Scientist: We have a 65-residue minibinder against ThiS, the sulfur carrier protein from Nitrosomonadales, a small protein that carries sulfur for thiamin synthesis. The sequence may be one domain of it.
Target sequence: MFNCDSMRMSTVLECTFINQYLAEGNLIALTINGVAQQLHASSNVTELIVELNLTGKRIAIERNGEIVPRSLFDTTALQPNDKLEIVVAVGGG
Starting design: PESARRLFRKIKDEAYDKLSPASREVLDIFLDEAENNPDASDEVLYKALRLLARNDDDEYIASLL

Predicted complex (target, then binder):
């Protein structure tokens, strides 16, 4: 549910309340691979990739049922409650 | 296990021109992963296939899964 004690990227200023990690600290709530996540200040897919530490990896991203091509990562704005599916090619051969 | 790996090649050989440019990017990434990474998990490969099925002709790609 809500967890005020784990807001590492936001100021926890008393829960006024209740869905604090959705309303405070410039966090947006997304669903990634079916798991609700709260991410700080991601404004587009590129910044999301940096926040998830996936920079430089080959990835597939689907946003709200549509694949986001790499050429649009910089211009695809993330909105609250976006549903993302991310698949990472790790290499290693 | 090996069937997931071959599906990406089959899709590229048989349906590539039908895919959107975005789906072609996904196919190319995971074809390379399937052919060149022996440690690639079947879960990852099938997840990529499900993305393709949702975004293009899921009848054809779904018939392969």
């Amino acid at each position: 549910m809500f967890n005020c004690d784990s807001m590492r990227m936001s100021t926890v200023l008393e829960c006024t309340f209740i869905n604090q990690y959705l309303a405070e600290g410039n966090l947006i709530a997304l669903t990634i691979n079916g798991v609700a996540q709260q991410l700080h200040a991601s404004s587009n897919v590129t910044e999301l990739i940096v926040e998830l530490n996936l920079t430089g990896k080959r990835i597939a991203i689907e946003r709200n049922g549509e694949i986001v091509p790499r050429s649009l990562f910089d211009t695809t704005a993330l909105q609250p409650n976006d549903k993302l599916e991310i698949v990472v090619a790790v290499g290693g051969g | 296990p090996e069937s997931a790996r071959r599906l990406f090649r089959k899709i590229k050989d048989e349906a590539y021109d039908k895919l959107s440019p975005a789906s072609r990017e996904v196919l190319d990434i995971f074809l390379d992963e399937a052919e060149n990474n022996p440690d690639a998990s079947d879960e990852v490969l099938y997840k990529a296939l499900r993305l393709l099925a949702r975004n293009d002709d899921d009848e054809y790609i779904a018939s392969l899964l």
How does this design sit on the target, and how far can we trust the picture?

Colleague: Its second and third helices, with the short loop between them, do the work. From helix 2, F30 rests against the target's A60, V87, V88 and A89, a greasy patch on its strands and the loop that follows. Near it, D32 and E33 form salt bridges with the target's R58, and E33 also hydrogen-bonds to the backbone of V90 and G91. E25 reaches the backbone of the target's R70, while A22 and V26 cover I67. From helix 3, K47 pairs with the target's E85 and R54 with E62, L51 lies against E62 and V87, and N55 meets E62, E66 and I67. All of this is modelled: the structures are predictions, and every effect on binding I mention comes from a computed interface score, not from an experiment.

Scientist: The first step makes two replacements in helix 2, E25M and E33W. What happens?

Colleague: With both in place, the design is much less likely to bind, by the model, so the parent sequence stays as it is. E25 hydrogen-bonds to the backbone of the target's R70 and touches P69. E33 holds R58 by charge and also meets A89, V90 and G91. The model can't place the variant reliably, so there are no new contacts to read. Neither methionine nor tryptophan carries a negative charge, and losing the partner for R58 probably hurts, though the two replacements can't be separated.

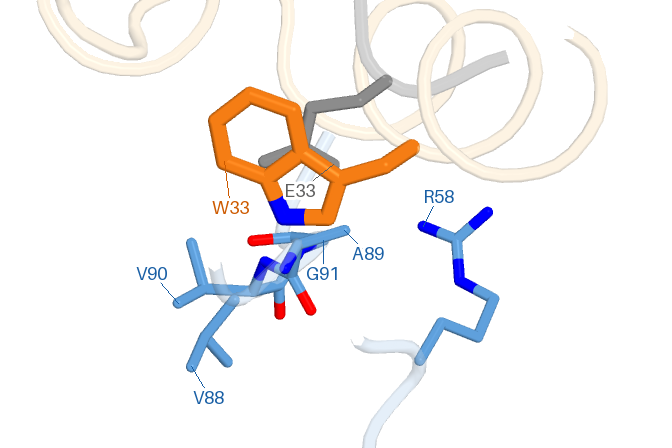
Close-up of E33W laid onto the earlier design's pose, with the old side chain in gray, the new one in orange and the target's R58, V88, A89, V90 and G91 in blue. In every panel, a dashed line is a polar contact in that particular model; the text follows the consensus of the predictions, so the two can differ.

Scientist: The next step moves to helix 3, with K47R and N55S.

Colleague: This pair is more likely to bind, by the model, and both replacements join the parent sequence. R47 keeps K47's hydrogen bond to the target's N33, its salt bridge with E85 and its contact with V87, and adds a hydrogen bond to the backbone of I86. S55 is more modest than N55: it gives up E62 and E66 and keeps only I67. Elsewhere, L51 now reaches A60. Arginine keeps the positive charge and has more groups for hydrogen bonding, which may be where the gain lies, but the step doesn't test it apart from N55S.

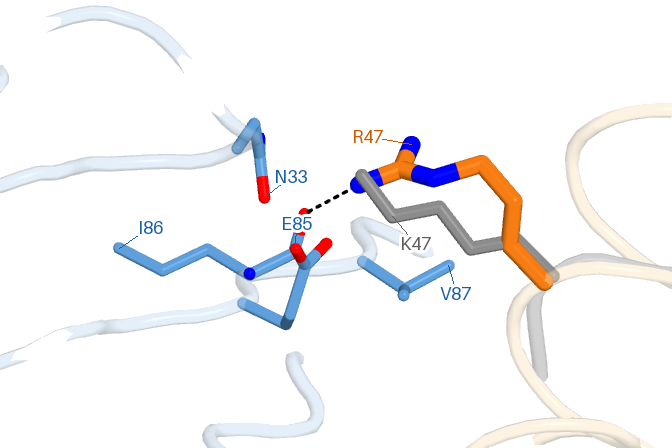
Close-up of K47R beside the target's N33, E85, I86 and V87.

Scientist: From that new parent, what do V44A and R54K do, both in helix 3?

Colleague: Together they are less likely to bind, by the model, and neither is kept. Their own contacts hardly change. V44 sits at the edge of the target's V87 and V88, and A44 touches them just as lightly. K54 still pairs with E62, as R54 does. The visible losses are elsewhere: E33 lets go of R58, and L51 loses A60. Those may account for the drop, but nothing at the two changed positions explains it.

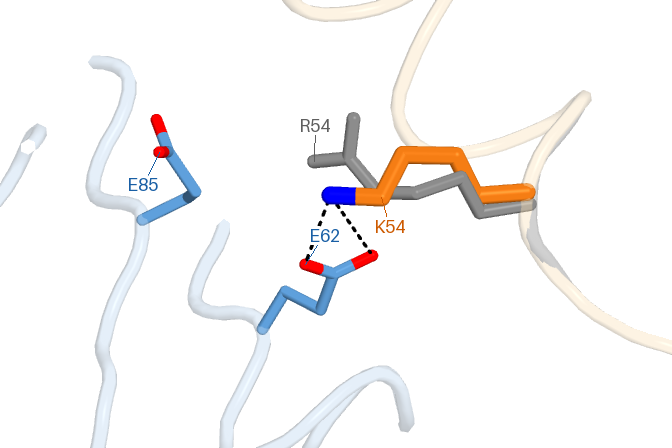
Close-up of R54K beside the target's E62 and E85.

Scientist: Now N37D in the loop, with R54M in helix 3.

Colleague: The model rates this version less likely to bind, and the parent sequence is unchanged. N37 rests on the target's G91, whereas D37 only grazes V90 and G91. R54 has a salt bridge with E62, and M54 is left with slight contact to E62 and G65. E33 does pick up V90, without rescuing the design. Methionine has no charge to offer E62, which is a likely part of the cost.

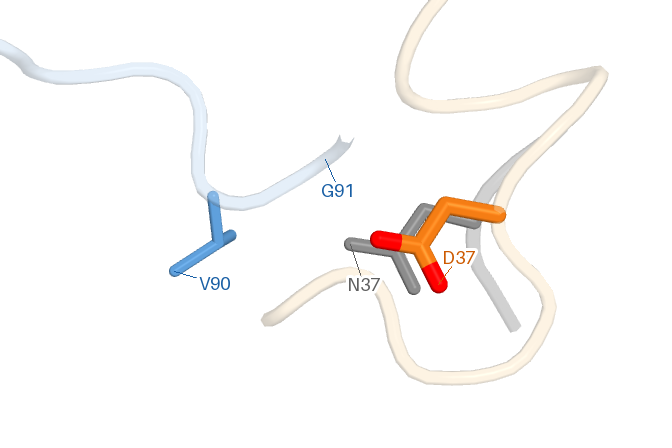
Close-up of N37D beside the target's V90 and G91.

Scientist: What about F30K together with R47A?

Colleague: Much less likely to bind, by the model; F30 and R47 both stay. F30 covers the target's A60, V87, V88 and A89, and R47 ties together N33, E85, I86 and V87. The variant gets no dependable placement, so its contacts remain unknown. Still, a charged lysine is a poor match for a greasy patch, and alanine is too short and plain to replace what arginine does, so either change could be harmful.

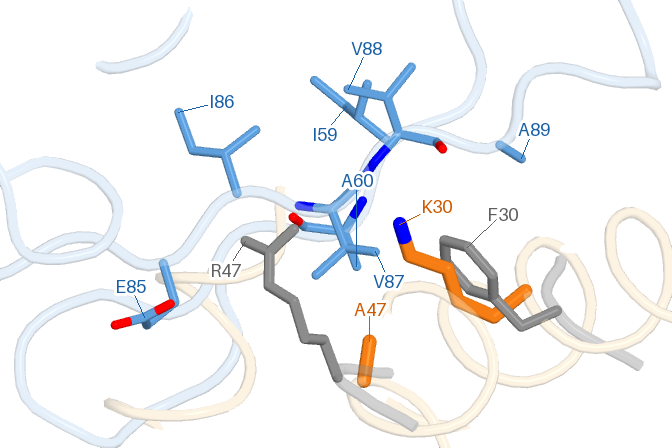
Close-up of R47A and F30K laid onto the earlier design's pose, with the target's I59, A60, E85, I86, V87, V88 and A89.

Scientist: A closer relative at the same place, then: F30Y, along with N37H in the loop.

Colleague: It is less likely to bind, by the model, so this step adds nothing to the parent. Y30 stays on the target's A60, V87 and A89 and gains a hydrogen bond to the backbone of V87, but it loses V88. H37 keeps N37's contact with G91. On contacts alone this looks nearly even. Tyrosine's extra polar group may sit less well in a greasy patch, but that is a guess, and N37H may share the blame.

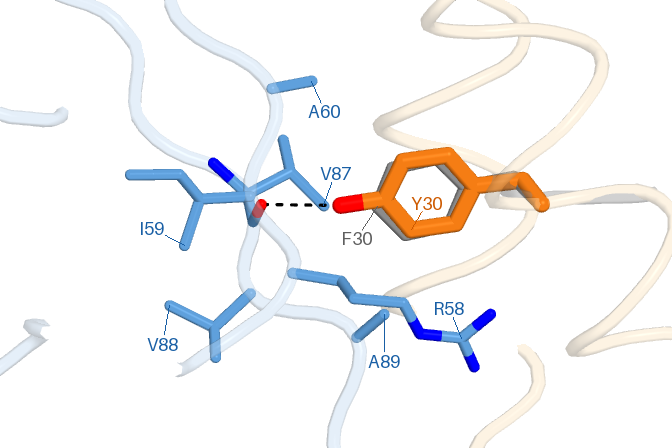
Close-up of F30Y beside the target's R58, I59, A60, V87, V88 and A89.

Scientist: Next, E33Y and R47F, which put an aromatic ring at each position.

Colleague: That double replacement is much less likely to bind, by the model, and the parent sequence carries on without it. E33 and R47 are the charged residues facing the target's R58 and E85, and each also hydrogen-bonds to the target's backbone. The model finds no trustworthy arrangement for the new pair. Both rings are uncharged, so both salt bridges would have to go, which probably matters.

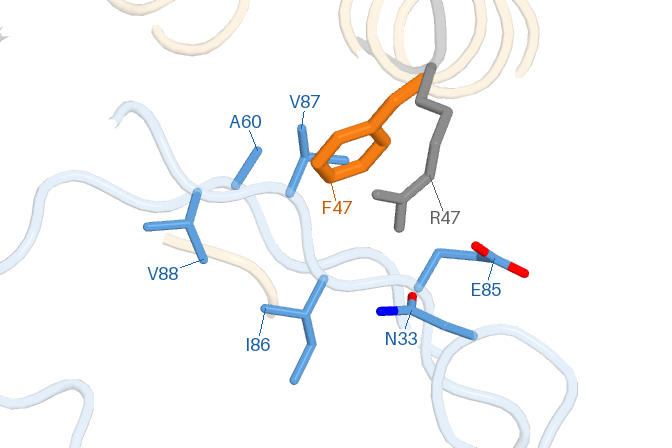
Close-up of R47F laid onto the earlier design's pose, with the target's N33, A60, E85, I86, V87 and V88.

Scientist: And I29F in helix 2 with L51I in helix 3? Those swap one greasy side chain for another.

Colleague: Even so, the pair is much less likely to bind, by the model, and I29 and L51 remain. F29 still lies against the target's R58, as I29 does. I51 loses A60, gains I67 and keeps E62, E85 and V87. Away from the changes, E33 gains V90 and E25 loses P69. Such small shifts don't explain so large a drop, and the step can't say which replacement causes it.

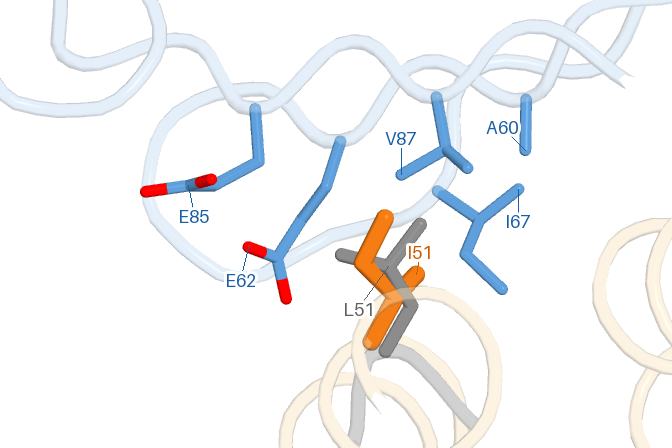
Close-up of L51I beside the target's A60, E62, I67, E85 and V87.

Scientist: Position 29 again, this time I29R, with R54Q.

Colleague: By the model, this one is much less likely to bind, and the parent sequence holds. I29 touches the target's R58, and R54 pairs with E62. No reliable pose comes out for the variant. The charges suggest a reason: R29 would bring a positive charge near the positive R58, while Q54 has none to give the negative E62.

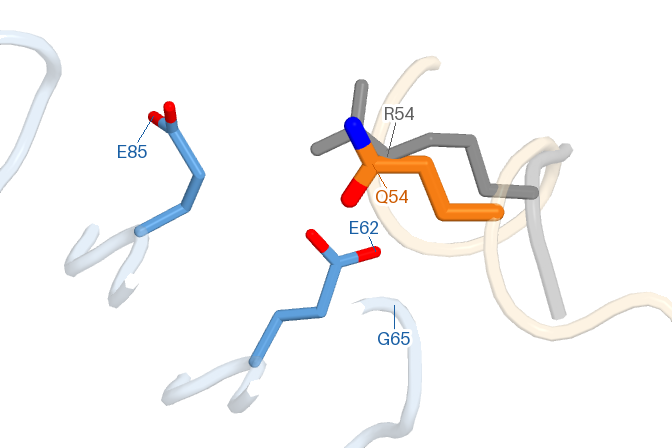
Close-up of R54Q laid onto the earlier design's pose, with the target's E62, G65 and E85.

Scientist: What if E33 is cut back to alanine, E33A, while R47M goes into helix 3?

Colleague: The result is less likely to bind, by the model, and both charged residues are retained. A33 has only a faint contact with the target's A89, so the links to R58, V90 and G91 vanish. M47 keeps V87 but loses N33, E85 and the backbone of I86. N37 gains a hydrogen bond to the backbone of V90, which is small compensation. Two short or uncharged side chains replace two charged ones, and that loss of polar contact is the likely cost.

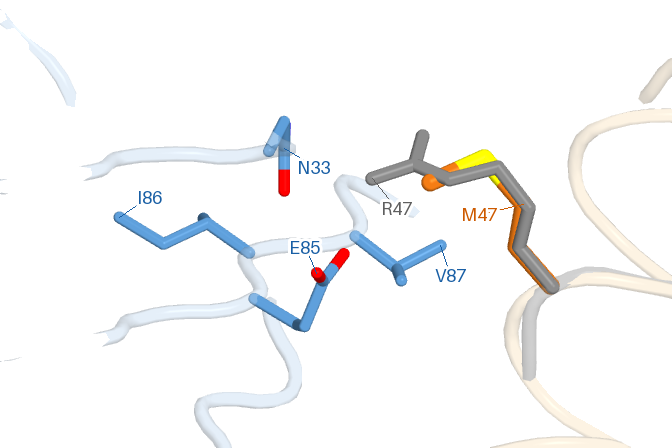
Close-up of R47M beside the target's N33, E85, I86 and V87.

Scientist: R47F returns in the next step, now with S55Y.

Colleague: Again the design is much less likely to bind, by the model, and R47 and S55 stay. This time the contacts can be read. F47 lies on the target's E85 and V87 but has no hydrogen bond to N33 or I86 and no salt bridge. Y55 adds E66 to the I67 contact that S55 already has, and L51 loses A60. An uncharged ring can't pair with E85, which fits the fall, though the bulkier residue at 55 may contribute.

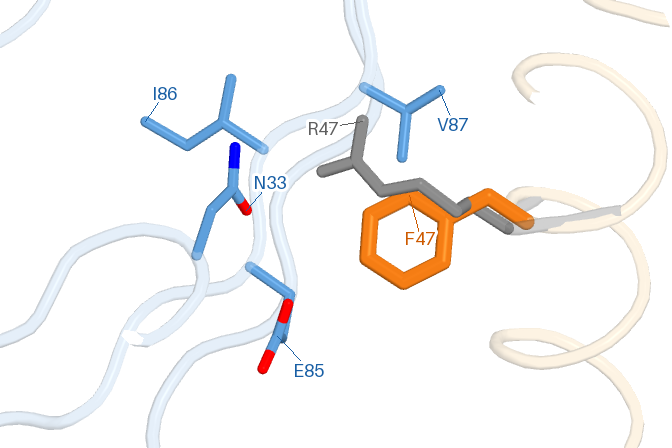
Close-up of R47F beside the target's N33, E85, I86 and V87.

Scientist: Back in helix 2, what do F30H and E33Q do?

Colleague: They leave the design much less likely to bind, by the model, so neither enters the parent sequence. The pose is too uncertain to show what H30 and Q33 touch. What they replace is clear: F30's cover over the target's A60, V87, V88 and A89, and E33's hold on R58, A89, V90 and G91. Histidine is more polar than phenylalanine, and glutamine is about as long as glutamate but neutral, so both are plausible sources of trouble.

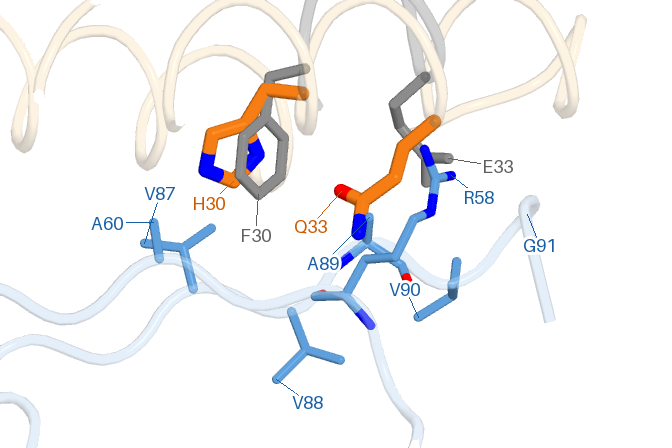
Close-up of E33Q and F30H laid onto the earlier design's pose, with the target's R58, A60, V87, V88, A89, V90 and G91.

Scientist: F30L keeps position 30 greasy. It comes with S55R.

Colleague: The pair is much less likely to bind, by the model, and the parent sequence is as before. F30 spreads over the target's A60, V87, V88 and A89, and S55 sits on I67. The model gives no clear placement for L30 or R55. Leucine is smaller than phenylalanine and has no ring, so it may cover the patch less fully, but the large, charged R55 could equally be at fault.

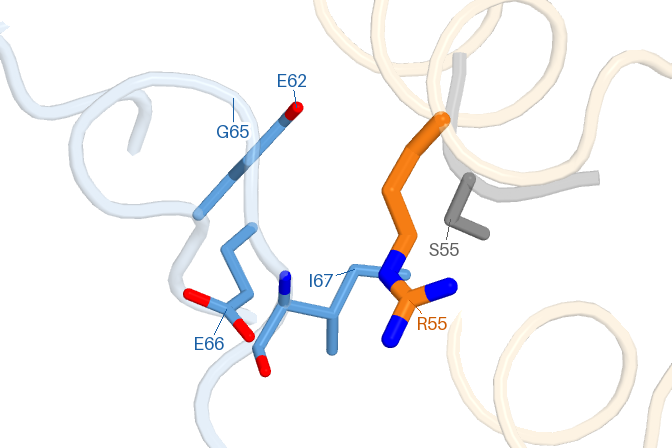
Close-up of S55R beside the target's E62, G65, E66 and I67.

Scientist: And F30M with S55V?

Colleague: Also much less likely to bind, by the model; F30 and S55 are kept. M30 still reaches the target's V87 and A89 but loses A60 and V88. V55 holds I67 and adds E62. L51 trades A60 for I67, and the damage spreads to the charged contacts, where E33 loses R58 and R47 loses E85. A flexible chain without a ring seems a poor stand-in for phenylalanine, though S55V is not cleared.

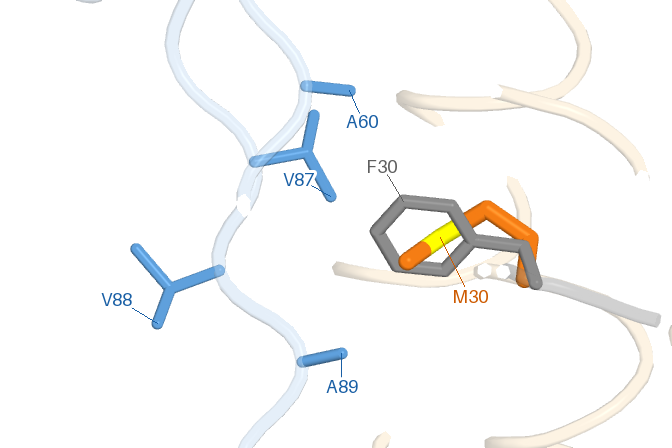
Close-up of F30M beside the target's A60, V87, V88 and A89.

Scientist: L51I comes up again in helix 3, now with V44T.

Colleague: In this pairing the design is more likely to bind, by the model, and T44 and I51 both enter the parent sequence. T44 brushes the target's V87 and V88 as lightly as V44 does. I51 gives up A60 and V87, gains I67, and keeps E62 and E85. R54 now also lies along E62. The contacts are traded more than added, so they don't clearly explain the gain. It does show that I51 can belong to a better design, despite its poor result beside I29F.

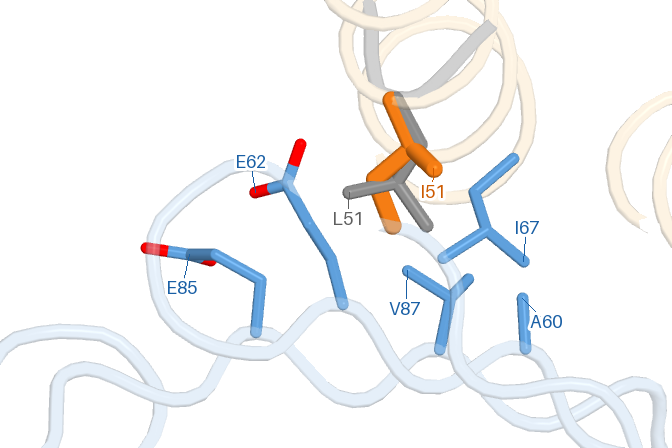
Close-up of L51I beside the target's A60, E62, I67, E85 and V87.

Scientist: From this parent, E33D keeps the charge at 33. Its partner is N36L, near the end of helix 2.

Colleague: It comes out less likely to bind, by the model, and is not carried forward. D33 still meets the target's A89 and the backbone of V90 and G91, and touches V90 more closely, but its salt bridge with R58 is gone. Position 36 has no steady contact with the target before or after, while neighbouring N37 loses G91. Aspartate is shorter than glutamate, which may be why R58 is lost.

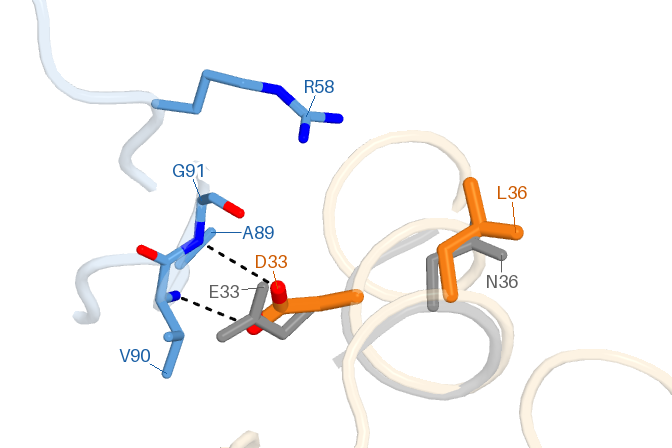
Close-up of E33D and N36L beside the target's R58, A89, V90 and G91.

Scientist: How does A22M fare alongside R47M?

Colleague: The two together are about as likely to bind as the parent sequence, by the model, so the parent stays. M22 touches the target's I67 and P69, just as A22 does. In this parent, R47 hydrogen-bonds to N33 and the backbone of I86 and lies on V87. M47 keeps contact with N33 and V87 but has neither hydrogen bond. Methionine's length and greasiness may partly make up for that, or A22M may offset a loss; the step can't tell us which.

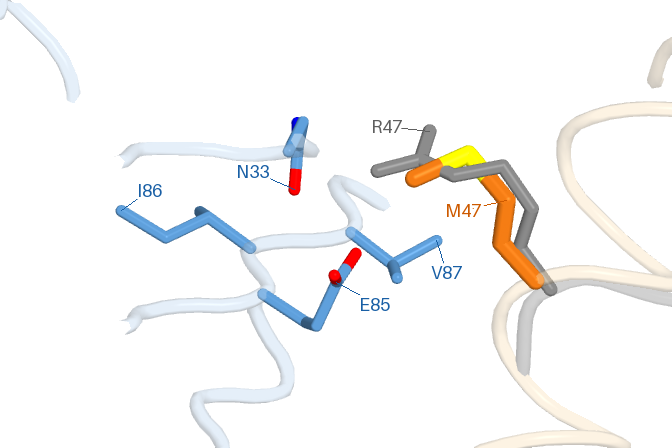
Close-up of R47M beside the target's N33, E85, I86 and V87.

Scientist: And F30H with L52M?

Colleague: This combination is much less likely to bind, by the model, and the parent sequence is untouched. H30 keeps only the target's V87, losing A60, V88 and A89. M52 has the same faint contact with I67 as L52. The visible loss is therefore at position 30, where a smaller, more polar ring covers less of the greasy patch.

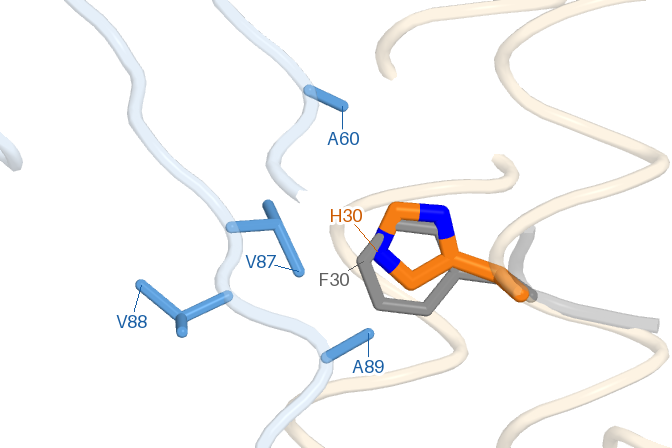
Close-up of F30H beside the target's A60, V87, V88 and A89.

Scientist: So which design stands at the end?

Colleague: The one carrying K47R, N55S, V44T and L51I, all in helix 3. By the model, it is much more likely to bind than the starting design.
Final design: PESARRLFRKIKDEAYDKLSPASREVLDIFLDEAENNPDASDETLYRALRILARSDDDEYIASLL

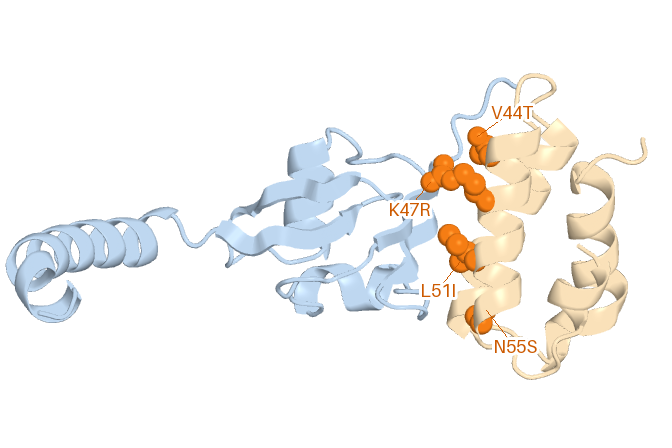
The whole final complex, with the target in pale blue, the binder in pale orange and the side chains that differ from the start as orange spheres.

Scientist: What does this target want from a binder, then?

Colleague: The predictions favor a large, greasy ring at position 30, over the target's A60, V87, V88 and A89. Lysine, histidine, leucine, methionine and even tyrosine all do worse there, though each is tested with a partner. At 33 they favor glutamate, long enough and charged to hold R58 while reaching the backbone of V90 and G91; neutral replacements and the shorter aspartate all come in losing pairs. D32 also holds R58, but is never varied.

On helix 3, arginine suits 47, facing N33, E85 and I86. Alanine and phenylalanine are in pairs that fall badly, while methionine is less clear, losing with E33A and breaking even with A22M. Arginine at 54 answers the negative E62; lysine, methionine and glutamine each appear in losing pairs, even though lysine keeps the salt bridge. At 55, small serine against I67 looks safer than tyrosine, arginine or valine. Isoleucine at 51 works with T44.

In helix 2, keep I29 near R58, since phenylalanine and arginine both sit in pairs that drop sharply, and keep E25 for the backbone of R70, with less certainty. The main things to avoid are polar or undersized side chains on the greasy patch, and giving up the charges that face R58 and E62.